# Shaping a minibinder against a PIN family toxin

The target is a putative PIN family toxin from a toxin-antitoxin system of an uncultured Treponema species. The site is a mostly helical surface with flanking loops, and the binder is a helical miniprotein of 83 residues.

Target sequence: MKIFCVVDTNVIVSALLKRTSIPGKVVQHILAGIVIPVFSKEILSEYKEVLSRKKFSFSSKVIEDVIKMIIKNGIELSGIQTEEKPSDPKDMIFYEVTMDSRQTQDTFLVTGNIKDFPIKPFIVTPKKMMEIIEENKKGKRE

Starting binder: QDDDDDEDEDELFDQMLHLMVLVAMLSENLTEEERKALRAAAKTEMEEIVEEYAEKVSTEQLEEFMEYFEEFLELREEFLESR

In silico complex, binder last:
């Protein structure tokens, strides 16, 4: 089964700050092509803006390489309107793109702050996402 | 810790990530035999990169970078075989 995910920007930040972390392993699977990232133009713009913040000290080359691979390995969607929404506009696009993708794909929203979103089984922490990835590799279901 | 160690570690990360991107792009259109050669060459290149930082970055961190890179190579091959 292919696994699709919309990735909250802070998961990417955490991954780049510590590659051996759980967020680091999630992003590693995305960069390798195992997990298919889903995004919008707005999400990519947020990735570029946040990763470029001086406090993180990421090089422009690292940021460019990560964004290039996300685009190369992933799919772009616009998102859809939903009745149930997060209150913060910046979280809305992540949720709306997740819901757009879920019309056709088994898609997860990966975030360290699940409390910022509606309570759904497909909105998961990086830890839960890695559990799902490992279960999928085994090819077993209960 | 925020001095030369952090800057050296960031440079190592830059080089590793760039090599990962290169491997991903080059591997896309290669045969299985050619990908095996690419992985071997990439591993050698990463070992050389790590060696350049042997006195600048802790041994533990160097091992973590090498393990991360090798795991990436395995994941990339898994992806390419399953697509």

Binder helix 1 runs from target R19 along target V62, D65 and M69. Binder helix 3 extends from target T20, past K25 and Q28, to a hydrophobic patch around target A32 and I34. All structures and binding effects here are computed by a model, not measured. Each mutant is made from the baseline, the best design so far, and compared with it.

## Around the target's R19 loop

The first mutant is M16Y+T59K+M66F. Binder M16 grazes target R19, while T59 and M66 have no steady partner on the target. It is predicted to bind far worse. None of the new side chains engages the target, and helix 1 loses some packing against target V62, D65 and M69. The binder's own helix packing may be disturbed, though the contacts cannot establish that.

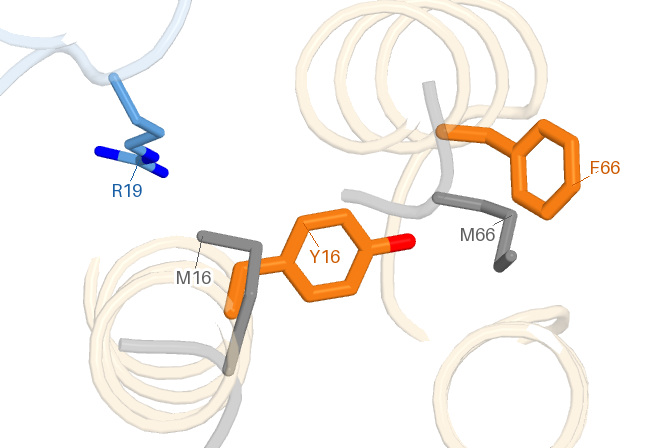
M16Y and M66F near target R19, with old side chains in gray, new ones in orange and target residues in blue. These views use one predicted model apiece and draw its polar contacts as dashes; a bond that most other predictions lack is treated as absent in the text.

Y68R+E78S replaces a tyrosine lying against target R19 and Q28 and a glutamate resting on target I34. This mutant ranks lower. Binder R68 keeps the backbone hydrogen bond to target Q28, but both positions lose their packing. An arginine probably also sits poorly near the target's positive R19 and K25.

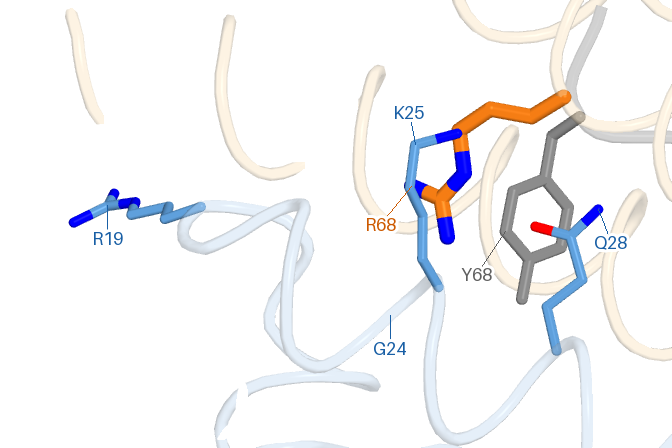
Y68R beside target R19, G24, K25 and Q28.

## Helix 3 and its neighbors on helix 1

In M25Q+L75M+R76Y, the original M25 brushes target K68, L75 covers target Q28, H29 and I34, and R76 hydrogen-bonds to the backbone of target A32. The combination is predicted to be strongly deleterious. M75 retains the leucine's partners, but Y76 only leans on target A32, and binder F79 leaves target I34. The missing hydrogen bond is a plausible contributor.

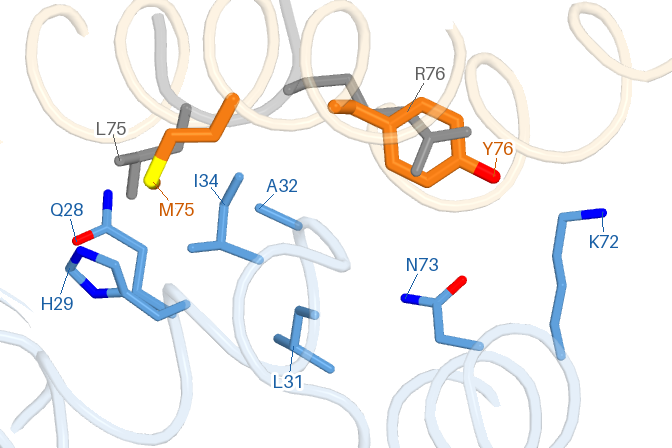
L75M and R76Y with target Q28, H29, A32 and I34.

E71Y+R76W changes that arginine again, along with the glutamate that pairs with target K25. It underperforms badly in silico. Y71 settles against target Q28 and H29, while W76 hardly reaches target A32. Aromatic bulk seems a poor exchange for a salt bridge and a hydrogen bond.

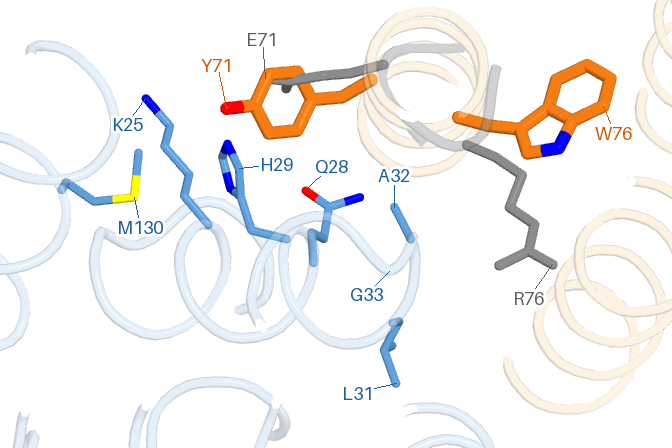
E71Y and R76W with target K25, Q28, H29 and A32.

F13W+H18Q+F79E spans both helices. F13 contacts target L16, R19 and V62, H18 meets target K61 and D65, and F79 lies over target G33 and I34. Predicted binding is worse. W13 now touches target R19 and T20, Q18 loses the hydrogen bond to target D65, and E79 keeps its neighbors but brings a charge to a nonpolar patch. Any of these could contribute.

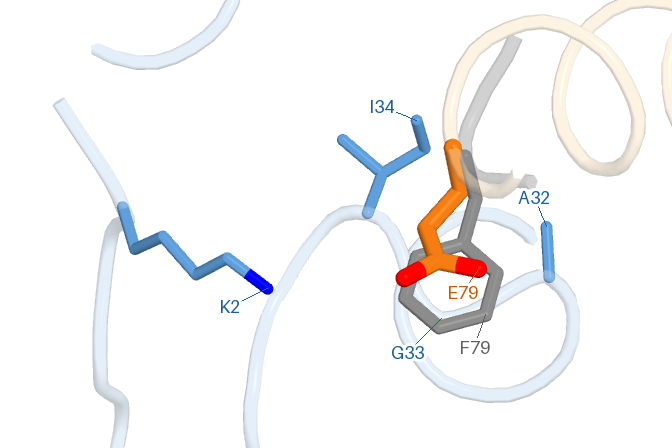
F79E near target K2, A32, G33 and I34.

Next comes D8A+F65Q+Y68F. D8 has no steady target contact, F65 leans on target R19, and Y68 on target R19 and Q28. The mutant is predicted to bind better and becomes the baseline. F68 keeps the tyrosine's contacts and adds target T20, G24 and K25, whereas Q65 only skims target T20 and A8 stays free. Losing the hydroxyl may let the ring seat more closely, although that substitution is not tested alone.

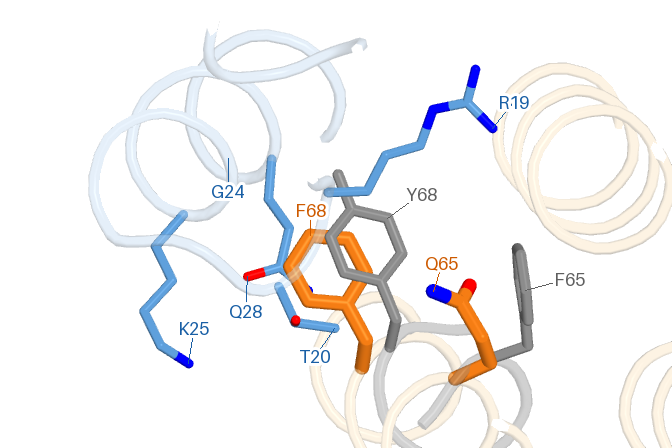
Y68F and F65Q with target R19, T20, G24, K25 and Q28.

## The patch around target A32 and I34

F72S+L75F+F79A alters three hydrophobic residues that together cover the target from Q28 to I34. It ranks far lower. S72 hydrogen-bonds to target Q28 but gives up L31 and A32, while F75 and A79 keep the same partners as before. Removing two rings probably sacrifices more buried surface than one new ring restores.

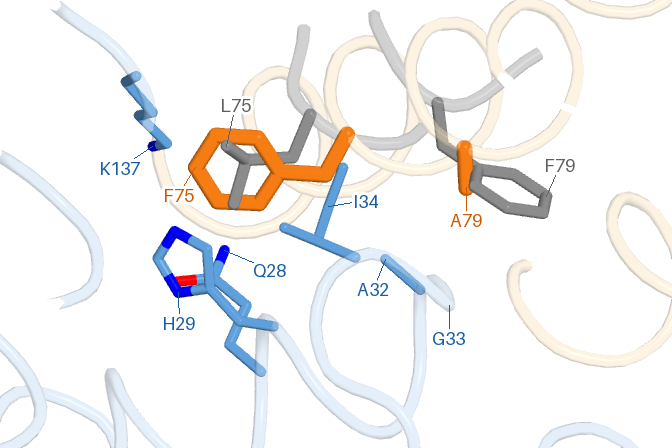
L75F and F79A with target Q28, H29, G33 and I34.

L75Q+R76H replaces the leucine on target Q28, H29 and I34 and the arginine bonded to target A32. The pair is predicted to be very damaging. The binder shifts, with Q75 reaching target K2 and G33 and H76 just brushing target K72. The original residues may help hold helix 3 in register.

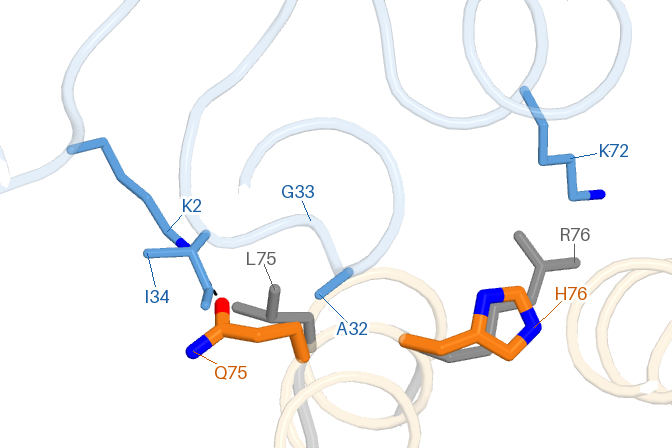
L75Q and R76H, with the old binder laid onto the new pose, near target K2, A32, G33, I34 and K72.

## Across the two contact helices

In V21W+E71D, the starting valine sits on target D65 and M69, and the glutamate forms the salt bridge to target K25. This mutant underperforms in silico. W21 spreads over target K68, M69 and K72, but D71 loses the bridge, probably because it is one methylene too short. The tryptophan's own effect cannot be separated.

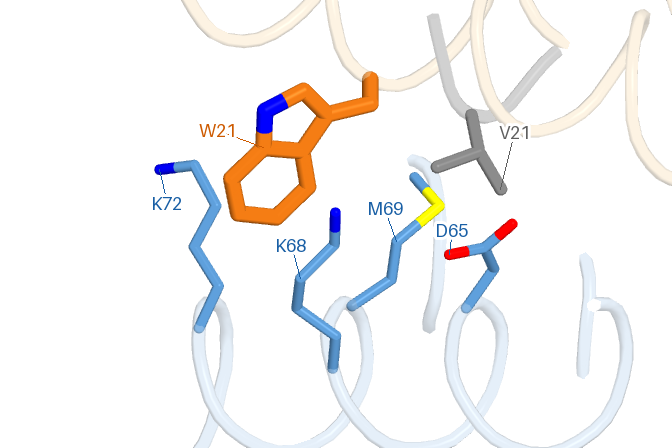
V21W against target D65, K68, M69 and K72.

E32A+F79D combines a helix 2 position outside the interface with the ring covering target G33 and I34. It is predicted to bind worse. D79 stays on the patch and even forms a salt bridge with target K2, which apparently does not repay the loss of aromatic packing.

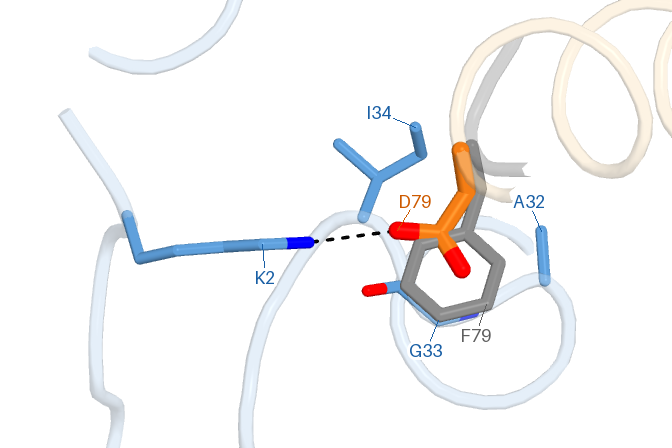
F79D with target K2, A32, G33 and I34.

F72Y+F79M changes that same ring and the one on target Q28, L31 and A32. The result ranks much lower. Y72 still meets target L31 and A32 but not Q28, and M79 retains both partners, so the contacts hardly explain so large a drop. A hydroxyl in nonpolar surroundings, or a flexible chain replacing a ring, could be costly.

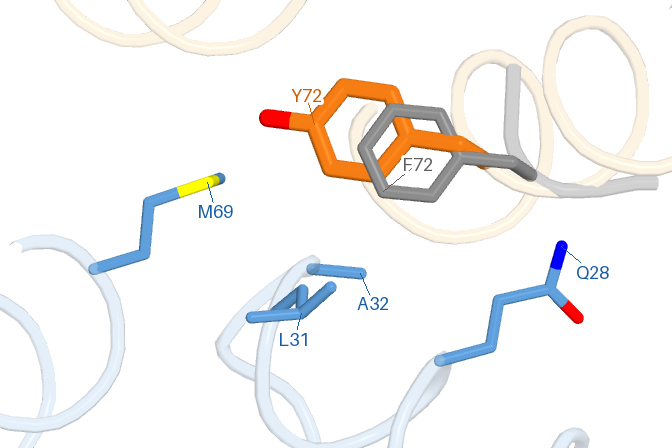
F72Y with target Q28, L31, A32 and M69.

With L17I+F79Y, the residues replaced touch target V62 and target G33 and I34, respectively. The substitutions are predicted to be neutral and are not carried forward. I17 makes only glancing contacts, while Y79 covers the same patch as phenylalanine. This suggests that position 79 favors a ring and has room for a hydroxyl.

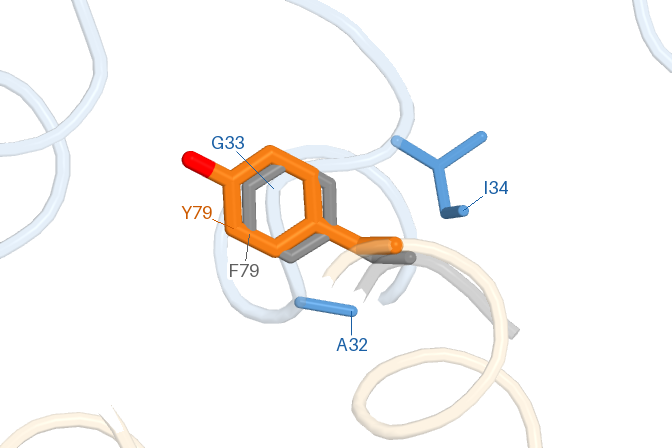
F79Y over target A32, G33 and I34.

E28K+E71R reverses two binder charges, one lightly touching target K72 and the other paired with target K25. Predicted binding is far worse. K28 finds no steady partner, and R71 loses the salt bridge and lies close to target K137. Positive charges probably suit these lysine-lined edges poorly.

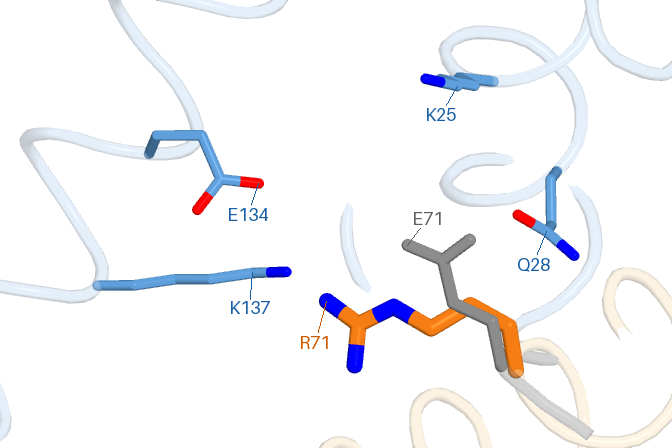
E71R among target K25, Q28, E134 and K137.

## Between target R19 and Q28

In the baseline for F13G+M16R, F13 rests on target R19 and makes a backbone hydrogen bond to it, while M16 has no lasting contact. The mutant outperforms that baseline in silico and replaces it. G13 preserves the backbone bond, and R16 hydrogen-bonds to both the backbone of target R19 and target Q28. Binder E9 also gains a salt bridge with target K18. Removing the ring may make room for arginine to reach these polar groups, so the two substitutions may work together.

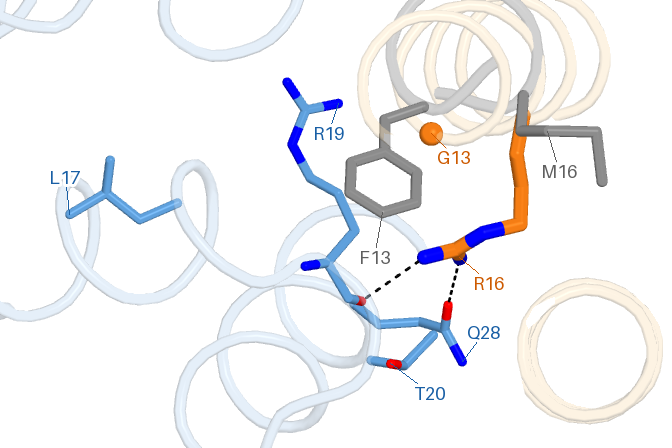
F13G and M16R with target L17, R19, T20 and Q28.

M20W+F68M+R76A replaces a methionine on target Q28, the ring on target T20 and K25, and the arginine bonded to target A32. It ranks far lower. The binder can no longer be placed reliably, so there are no new contacts to interpret. Losing two likely anchors while adding bulk at position 20 may be too much.

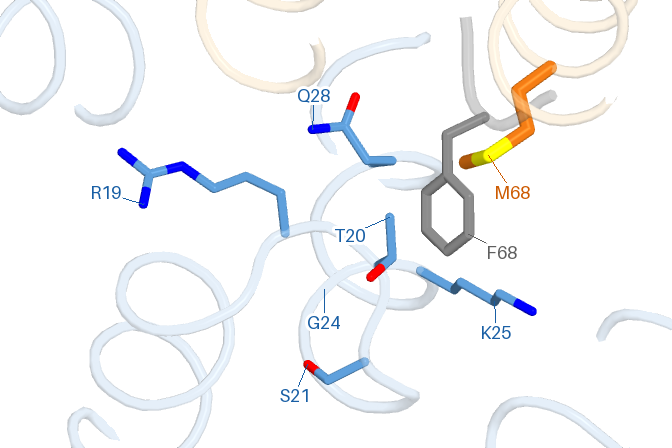
F68M with target R19, T20, G24, K25 and Q28.

## Toward target K72 and I34

E28F+F79R exchanges the glutamate near target K72 and the ring on target G33 and I34. This pair is predicted to be highly deleterious. F28 lies against target K72, and R79 hydrogen-bonds to the backbone of target G33 but leaves I34. Again, a polar contact seems not to replace the ring, although F28 may share the blame.

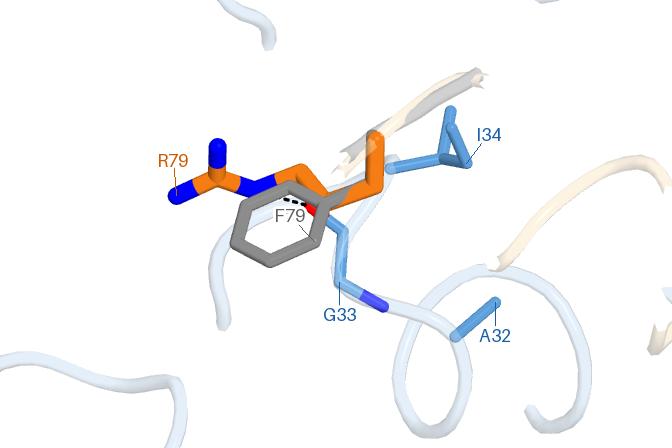
F79R beside target A32, G33 and I34.

For M25E+T59E, the old methionine skims target K68 and M69, and the threonine lies outside the interface. The mutant is predicted to be tolerated without gain, so the baseline stays. E25 forms a salt bridge with target K68, and E59 remains free. Such a peripheral ion pair may only just repay the cost of shedding water.

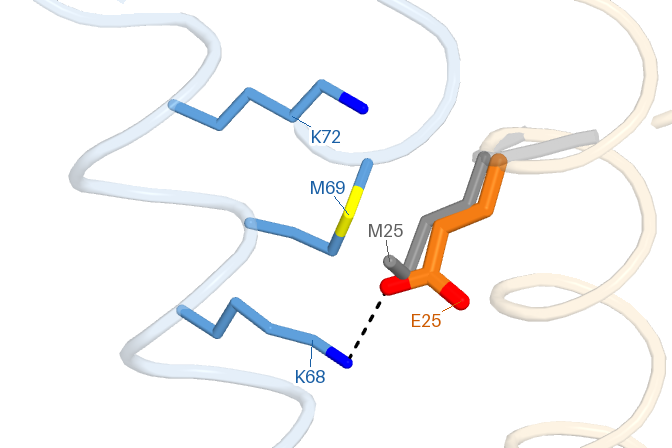
M25E with target K68, M69 and K72.

D10E+E51A+E78M involves a faint contact with target R19, a noncontacting helix 2 residue, and the glutamate on target I34. It ranks about the same and is not kept. E10 makes only light contacts, A51 makes none, and M78 lies against target I34 and K137. Position 78 may need side-chain length more than charge, which would also fit the earlier serine.

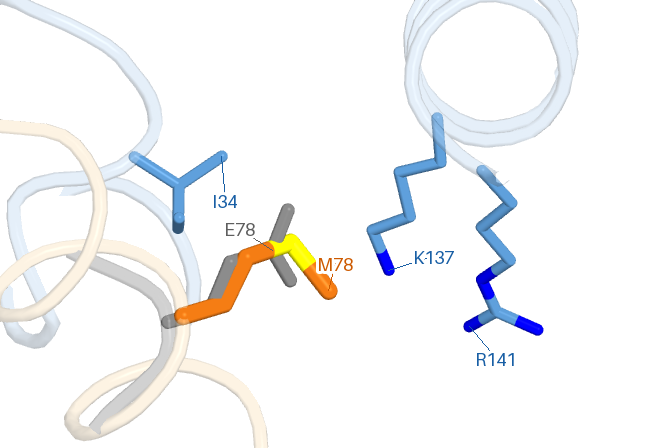
E78M near target I34, K137 and R141.

L17M+L75F replaces two leucines, the first on target V66 and the second on target H29 and I34. It is predicted to bind much worse. M17 adds target L31, but F75 loses target I34, and binder E71 loses its hydrogen bond to target Q28. The ring may fit this spot less well than leucine, consistent with the earlier mutant containing L75F, though neither isolates it.

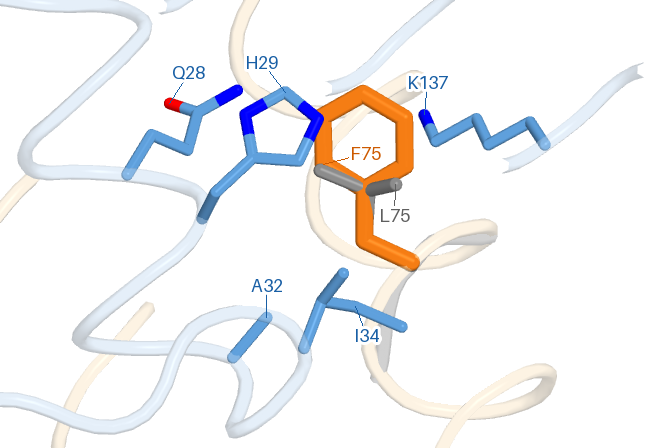
L75F with target Q28, H29, A32, I34 and K137.

## The interface as a whole

The best design carries D8A+F13G+M16R+F65Q+Y68F. It is predicted to bind better than the start, with a confidently modelled interface.

Final binder: QDDDDDEAEDELGDQRLHLMVLVAMLSENLTEEERKALRAAAKTEMEEIVEEYAEKVSTEQLEEQMEFFEEFLELREEFLESR

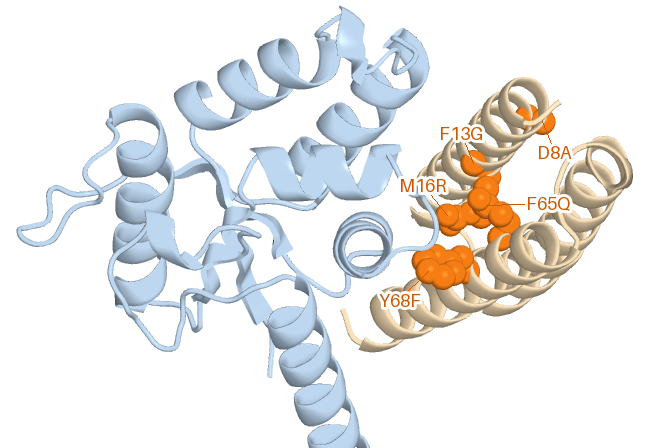
The final complex, with the target in pale blue, the binder in pale orange and side chains that differ from the start as orange spheres.

Because every mutant combines substitutions, the preferences of single positions are inferences. On binder helix 3, the predictions favor a hydrophobic stripe: phenylalanine at 68 against target T20 and K25, phenylalanine at 72 on target L31 and A32, leucine at 75 on target H29 and I34, and phenylalanine or tyrosine at 79 over target G33 and I34. Two long polar side chains flank it, glutamate at 71 for target K25 and arginine at 76 for the backbone of target A32.

On binder helix 1, they favor glycine at 13 together with arginine at 16, linking target R19 and Q28, and modest aliphatic residues at 17 and 21 facing target V66 and M69. Binder positions 25 and 78 accept either methionine or glutamate. The predictions argue against charges at 79, shortening or reversing the acid at 71, replacing F72, L75 or R76, and adding large aromatics simply to fill more of the interface.